The starting design is a 76-residue helical minibinder, and its target is a DUF86 domain-containing protein from an Actinomycetota bacterium.

Target sequence: MSWTISELRAELAQGDELMTTAISGGVEAFIANQADQDVVAWRLYRIAEGTCQLASEARGQYPTVAWPELRKLRNRLAHHFRTINPVFIFVYSAMDVPKMRHALRETTAP

Starting design: MHPFIVKLLSLVRQWEVEKAKADALKAAGAEKHRAAIEAVEAVMDELRRQSHETMDDYYRDEDGPNAAVLLGEDNQ

Backbone model:
């Protein structure tokens, strides 16, 4: 059962405020706050899982999204969640998620 | 502690500085905020690239940390 792009967008929208709030104090505050780390890790996992559940033709329509890196992220969160350094998930939520969100919106912009 | 993490943190801090500069220019209505946004985007792209490379070096994709234990490192 494949996800649609619409379902992936919904997952991004649901997580956006939570992740933005969790990282808003900067990287040092994030490293010191386990609760914020847990929020970001869980929301990143949901997004990464969603990218893995998309049909391949849907992924091809958004070539600027880093699909292989999101698959790697999903695997690492699923298999190594106890050892993942919080700096990695900070960077994903601060850099990769906004870029993916913008890329998924560009097909609706003329 | 980990050299890869130290470098990554340095880039994150650089990004935070550039973002604060760009945000201040936008808030002030400065006509030059476009150039500041481009600088932020350049740092973001480099940070993303280095984070992906560092994570790849830090963790094996399919094998995980347990499978990354040195098996046969002194093998003939």

The binder lays its first two helices across a largely hydrophobic patch formed by target V27, V87, F88, F90, V91, Y92 and M95. Helix 1 contributes I5, L8, L9, V12 and W15, and helix 2 adds M55, Y58 and Y59, among others. At the rim, binder R13 forms a salt bridge with target E28, and binder D56 pairs with target K72 and R76. All structures and binding effects described here come from computation, not experiment. Each design is built on the best one so far, called the template, and compared with it.

The substitution S51→D is predicted to weaken binding. In helix 2, the small serine rests against target V91, whereas the aspartate variant cannot be placed reliably on the target. A likely reason is the cost of stripping water from a carboxylate beside a hydrocarbon side chain. The starting design remains the template.

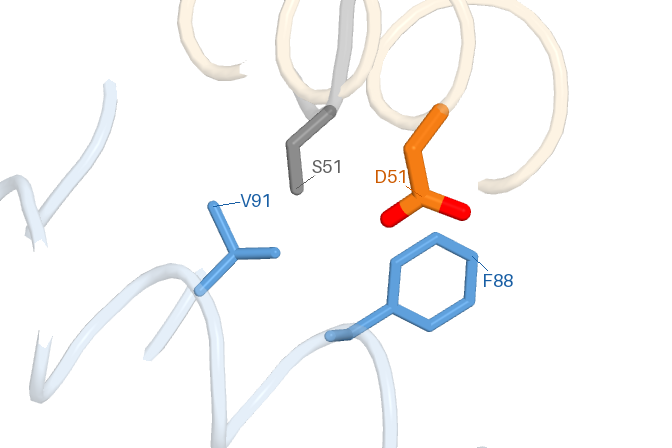
S51→D laid onto the earlier pose near target F88 and V91, with the old side chain in gray, the new one in orange and target residues in blue. Here and below, any dashes link polar atoms that lie close in one sampled model; a bond that most other predictions lack is treated as absent in the text.

With W15→I, the binder is predicted to bind much more tightly. The helix 1 tryptophan lies against target F90, A94 and M95, while isoleucine reaches only M95. The binder also shifts: its L8 meets target V91 and its D45 pairs with target K99, as its M44 and L47 lose contact. The gain may owe more to this reseating than to isoleucine itself. This design becomes the template.

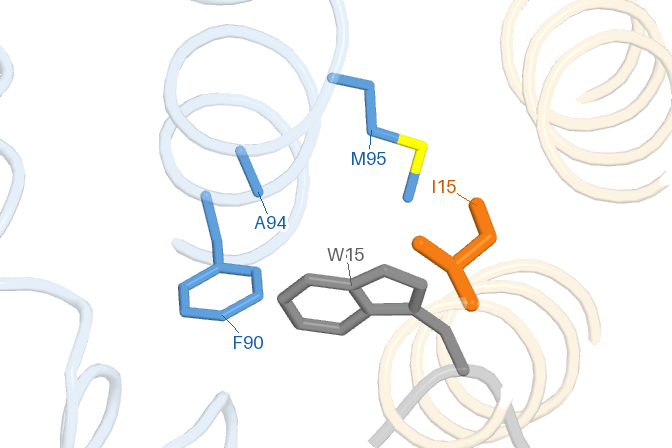
W15→I beside target F90, A94 and M95.

D56→Y, in helix 2, is predicted to impair binding severely. Aspartate bridges to target K72 and R76, despite the like charge of target E69 nearby. Tyrosine merely leans on E69, and the link from binder D45 to target K99 also disappears. The attraction to the basic pair apparently outweighs the repulsion, so the template keeps D56.

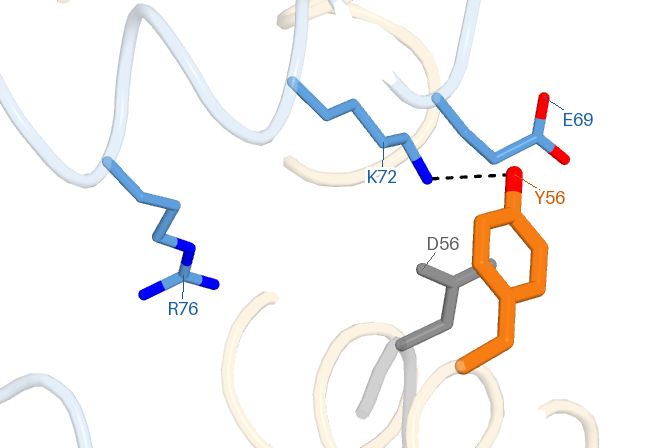
D56→Y with target E69, K72 and R76.

A design combining L8→I, E16→G and M55→Y is expected to be a far weaker binder. In the template, L8 and M55 both cover target F88 and V91, and E16 hydrogen-bonds to the backbone of target V27. No dependable pose emerges for the variant. Glycine removes a bonding side chain and can loosen a helix, while the other substitutions reshape the core, so any of them could be responsible.

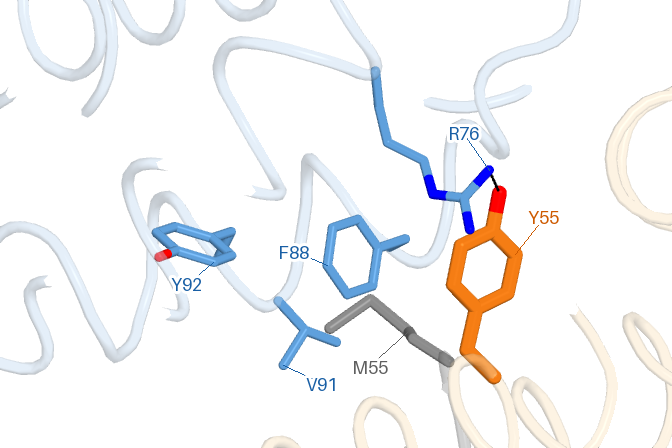
M55→Y among target R76, F88, V91 and Y92.

Together, L9→V, H52→Y and D74→S are predicted to be deleterious. Valine in helix 1 still reaches target V87 but falls short of V27. Tyrosine preserves the histidine's contacts with target E69 and D96. In the loop after helix 3, serine gives up the aspartate's salt bridge to target R71 and hydrogen bond to N75. The shortened side chains are the more obvious suspects, though neither is tested alone.

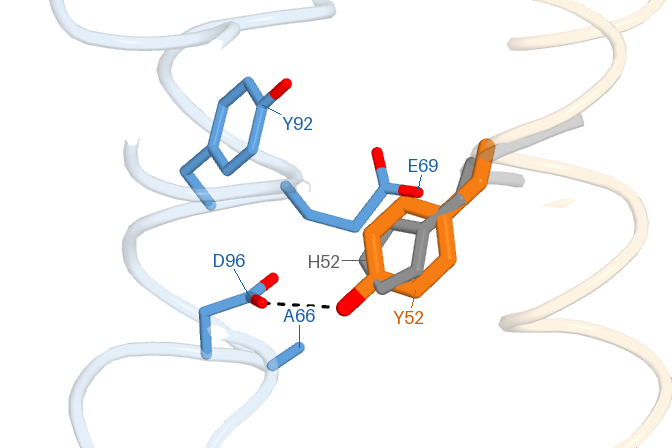
H52→Y near target E69, Y92 and D96.

Introducing I15→V, S51→D and L70→V is predicted to weaken binding greatly. The modelled complex is too uncertain to read new contacts from. The valines shorten side chains that touch target M95, for I15, and target R76 and H80, for L70 in helix 3. S51→D, already unfavorable alone, probably contributes as well.

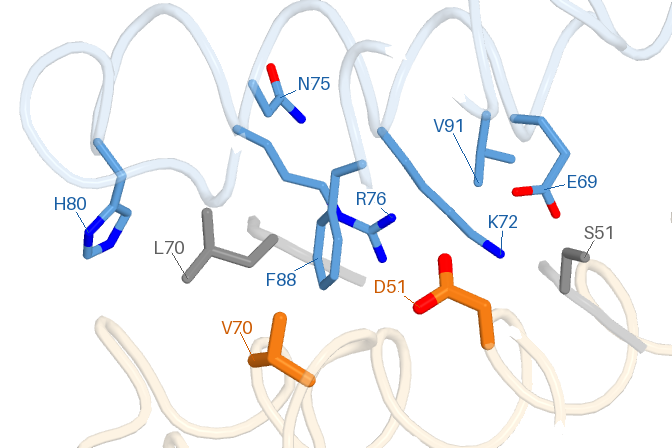
L70→V and S51→D laid onto the earlier pose, with target R76, H80, F88 and V91.

The design with R13→L, M55→I and D74→N is predicted to bind more weakly. Leucine trades the salt bridge with target E28 for contact with target V27, and isoleucine retains the methionine's partners. Asparagine resembles aspartate in shape but lacks its charge, and it holds neither target R71 nor N75. Binder V69 also leaves N75. Lost charge pairing at the rim is a plausible cause, and the template is unchanged.

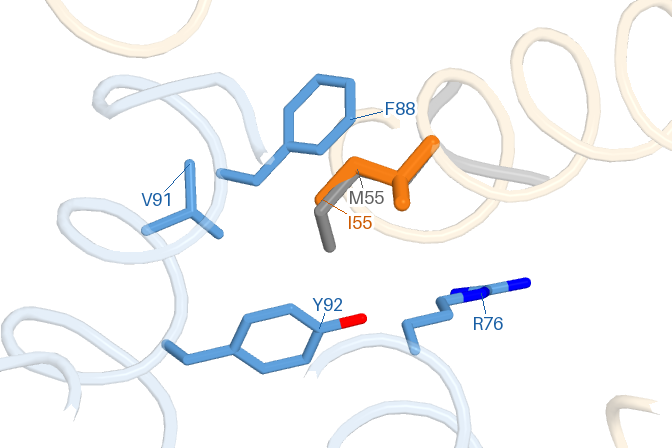
M55→I among target R76, F88, V91 and Y92.

The combination I15→W, D63→Y and L70→F is predicted to strengthen binding substantially. D63, in helix 2, has no lasting target contact, but tyrosine there packs against target H80 and hydrogen-bonds to it. F70 keeps the leucine's contacts with target R76 and H80, including a backbone hydrogen bond to R76, and extends to H79. The restored tryptophan touches target A94 and M95.

Aromatic rings suit the flat faces of histidines, which may explain the gain, though no single substitution can claim it. The return of tryptophan also cautions against treating the earlier isoleucine result as a general preference. All three substitutions pass into the new template.

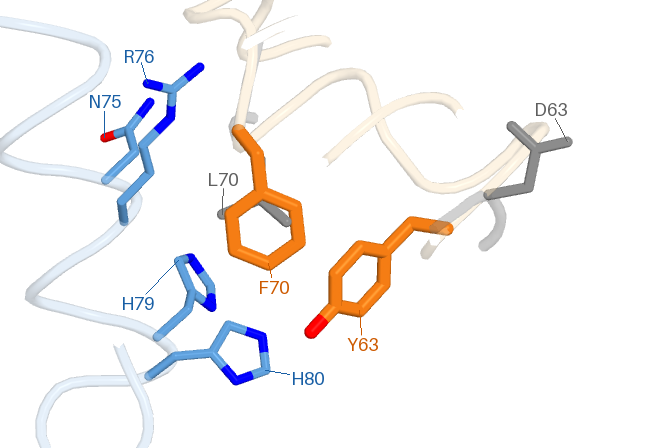
L70→F and D63→Y beside target R76, H79 and H80.

Making W15→S, E16→K and Y63→N is predicted to be strongly deleterious. The variant has no well-defined position on the target. Small polar residues replace the rings that cover target M95 and H80, and lysine reverses the charge of a side chain that bonds to the backbone of target V27. Disturbing both ends of the interface at once may be too much.

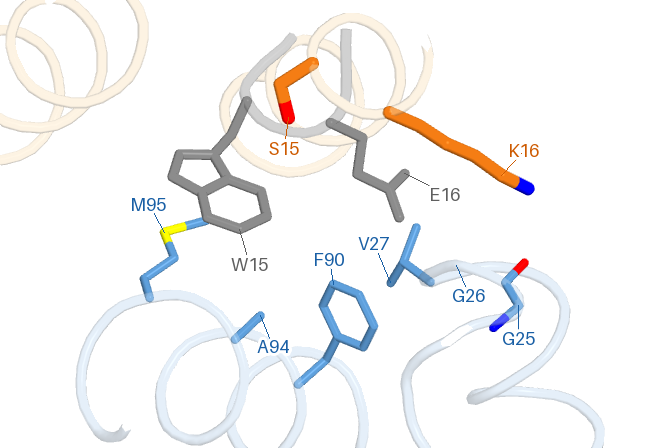
E16→K and W15→S laid onto the earlier pose, near target G26, V27, F90, A94 and M95.

D56→Q, Y59→M and L71→Y yield what is expected to be a much weaker binder. Neutral glutamine only grazes target K72, where aspartate pairs with both K72 and R76. Methionine keeps target F88 but loses R76, which the new tyrosine in helix 3 now touches. The result agrees with D56→Y in suggesting that the negative charge matters, although the lost ring at position 59 could share the blame.

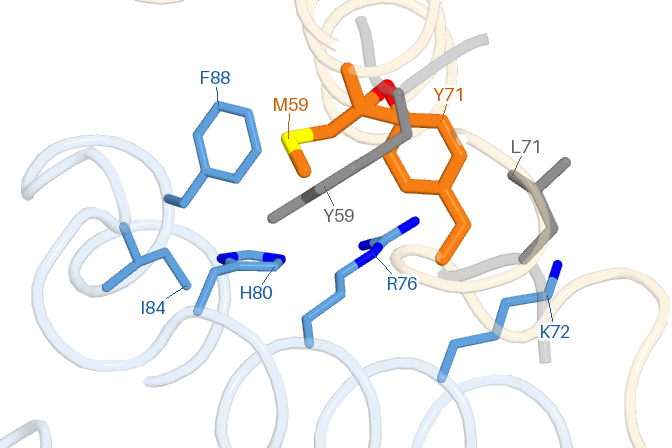
Y59→M and L71→Y with target K72, R76, H80 and F88.

Substituting V12→D, R13→K and Y58→R is predicted to impair binding. Valine nestles among target V27, F90 and M95, whereas aspartate touches only F90 and brings charge into a greasy site. Lysine, though still positive, fails to keep the salt bridge with target E28. Arginine stays on target F88, as tyrosine does. Binder E16 also loses its hydrogen bond to target V27, suggesting that helix 1 sits less well.

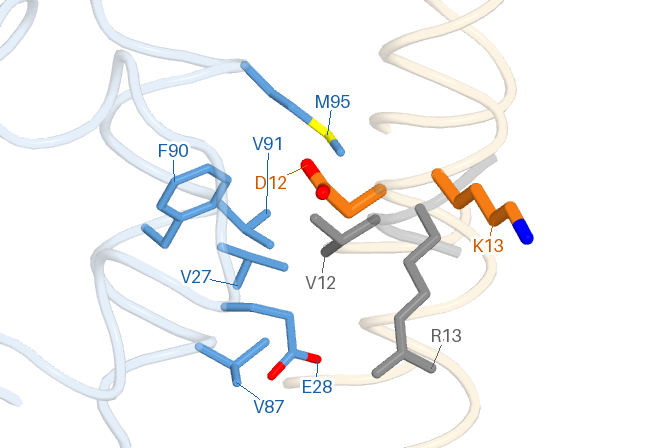
V12→D and R13→K near target V27, E28, F90 and M95.

The set A22→L, F70→L and E73→L is predicted to be neutral. Binder positions 22 and 73 make no persistent target contact before or after. Leucine at 70 loses target H79 but holds R76 and H80, so the ring's extra reach seems dispensable here. With nothing gained, the template stays.

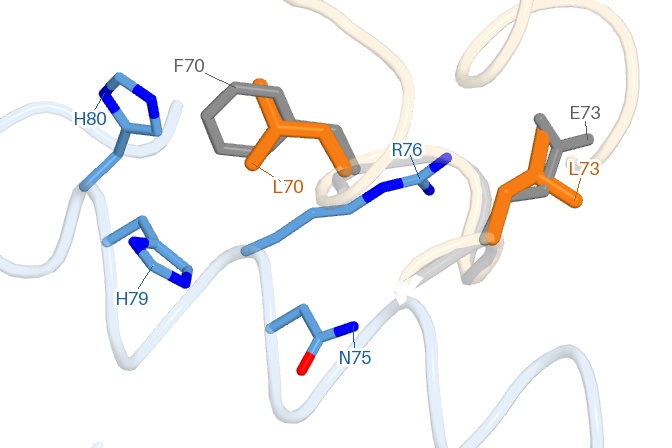
F70→L and E73→L with target N75, R76, H79 and H80.

On its own, R48→Q is predicted to leave binding essentially unchanged. This helix 2 arginine forms a salt bridge with target D96 but sits near the positive K99. Glutamine hydrogen-bonds to both and keeps the backbone bond to target M95. The lost attraction and relieved repulsion may roughly cancel. The template retains arginine.

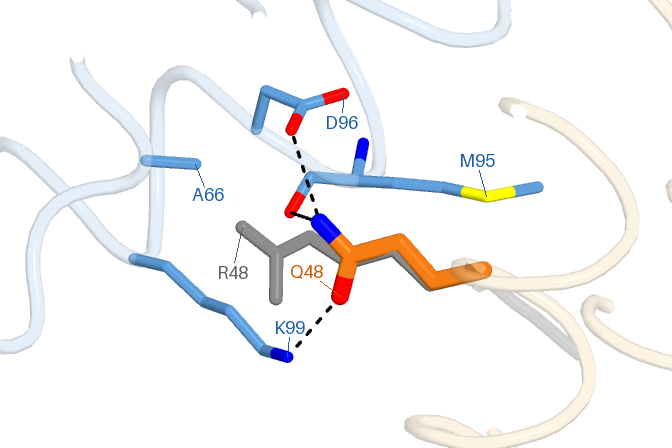
R48→Q beside target M95, D96 and K99.

When R48→Q is joined by M55→F and F70→I, the design is predicted to bind far more weakly. Glutamine behaves as before, which points toward the other substitutions. Phenylalanine keeps target F88, V91 and Y92, but binder L8 and V12 lose their respective contacts with target V91 and M95. Isoleucine at 70 comes away from the target, and binder V69 loses its backbone bond to target N75. A rigid ring may crowd the core, or a β-branched residue may seat helix 3 poorly.

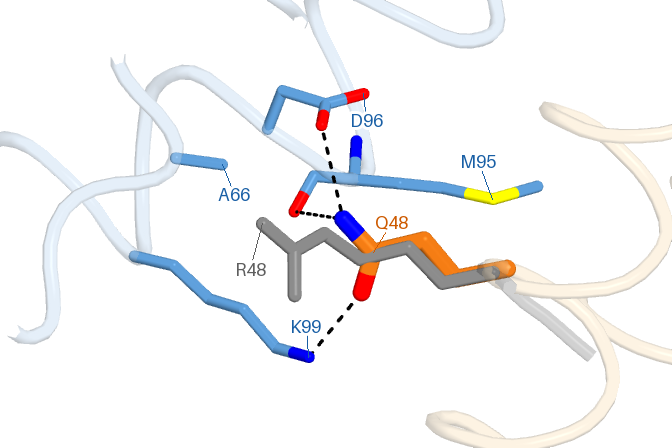
R48→Q with target A66, M95, D96 and K99.

Weaker binding is predicted for I5→M, L9→A and V12→L, all in helix 1. Methionine adds contact with target V87, and leucine swaps target M95 for V91. Alanine is too short to reach target V27 or V87, and binder R13 parts from target E28. As with L9→V, a shorter residue at 9 accompanies a loss, again in company that prevents firm attribution.

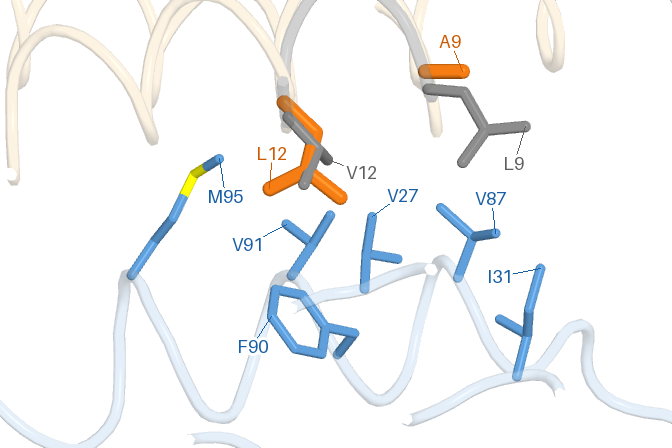
V12→L and L9→A among target V27, V87, F90, V91 and M95.

M55→F, Y59→W and V69→T are predicted to impair binding markedly. Phenylalanine leaves target V91 and reaches R76 and I84, while tryptophan abandons target F88 for H80. Threonine hardly meets target N75 and lacks the valine's backbone bond to it. New contacts arise around target M95, but the larger rings seem to rearrange the core packing without improving it.

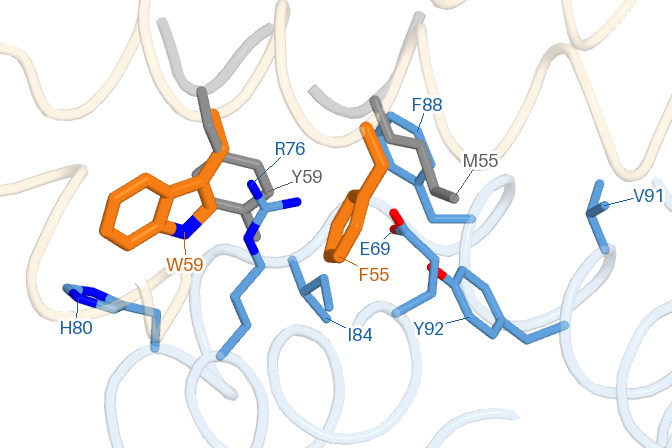
M55→F and Y59→W with target R76, H80, I84, F88 and V91.

For R48→S, little change in binding is predicted. Serine gives up the arginine's bonds and only brushes target M95 and K99, while binder H52 settles against target D96. Taken with the glutamine result, this suggests that position 48 contributes little overall, however well connected it looks. The template is kept.

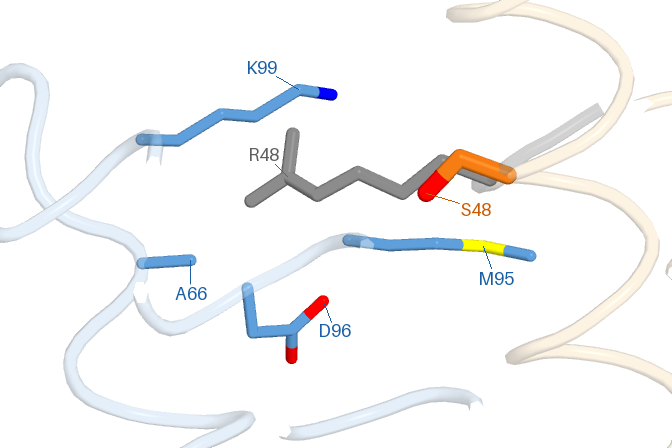
R48→S near target M95, D96 and K99.

The best design overall is the template produced by I15→W, D63→Y and L70→F. Because tryptophan returns to position 15, it differs from the start only by D63→Y and L70→F. It has a confidently modelled interface and is predicted to bind much more tightly than the starting design.

Final design: MHPFIVKLLSLVRQWEVEKAKADALKAAGAEKHRAAIEAVEAVMDELRRQSHETMDDYYRDEYGPNAAVFLGEDNQ

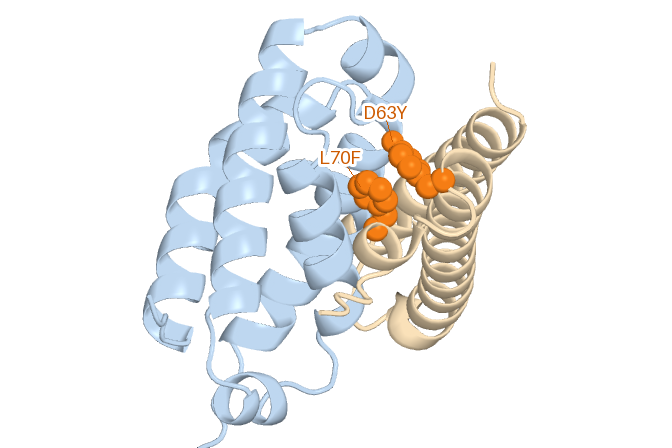
The final complex, with the target in pale blue, the binder in pale orange and side chains that differ from the start as orange spheres.

Against this target, the predictions favor a closely fitted hydrophobic core, with binder I5, L8, L9, V12, M55, Y58 and Y59 covering the patch around target V27, V87, F88 and V91. Position 15 can meet target M95 with tryptophan or isoleucine, depending on context. Near target R76 and H80, the favored arrangement is tyrosine at binder position 63 with phenylalanine or leucine at 70. At the rim, the clearest preference is for aspartate at 56, facing target K72 and R76. Binder R13, E16 and D74 also appear worth keeping, while position 48 tolerates smaller polar residues.

The predictions argue most directly against aspartate at 51 and tyrosine at 56. With less certainty, since these substitutions come only in groups, they also discourage a charge at 12, shorter side chains at 9, aromatic rings at 55 and β-branched residues at 70.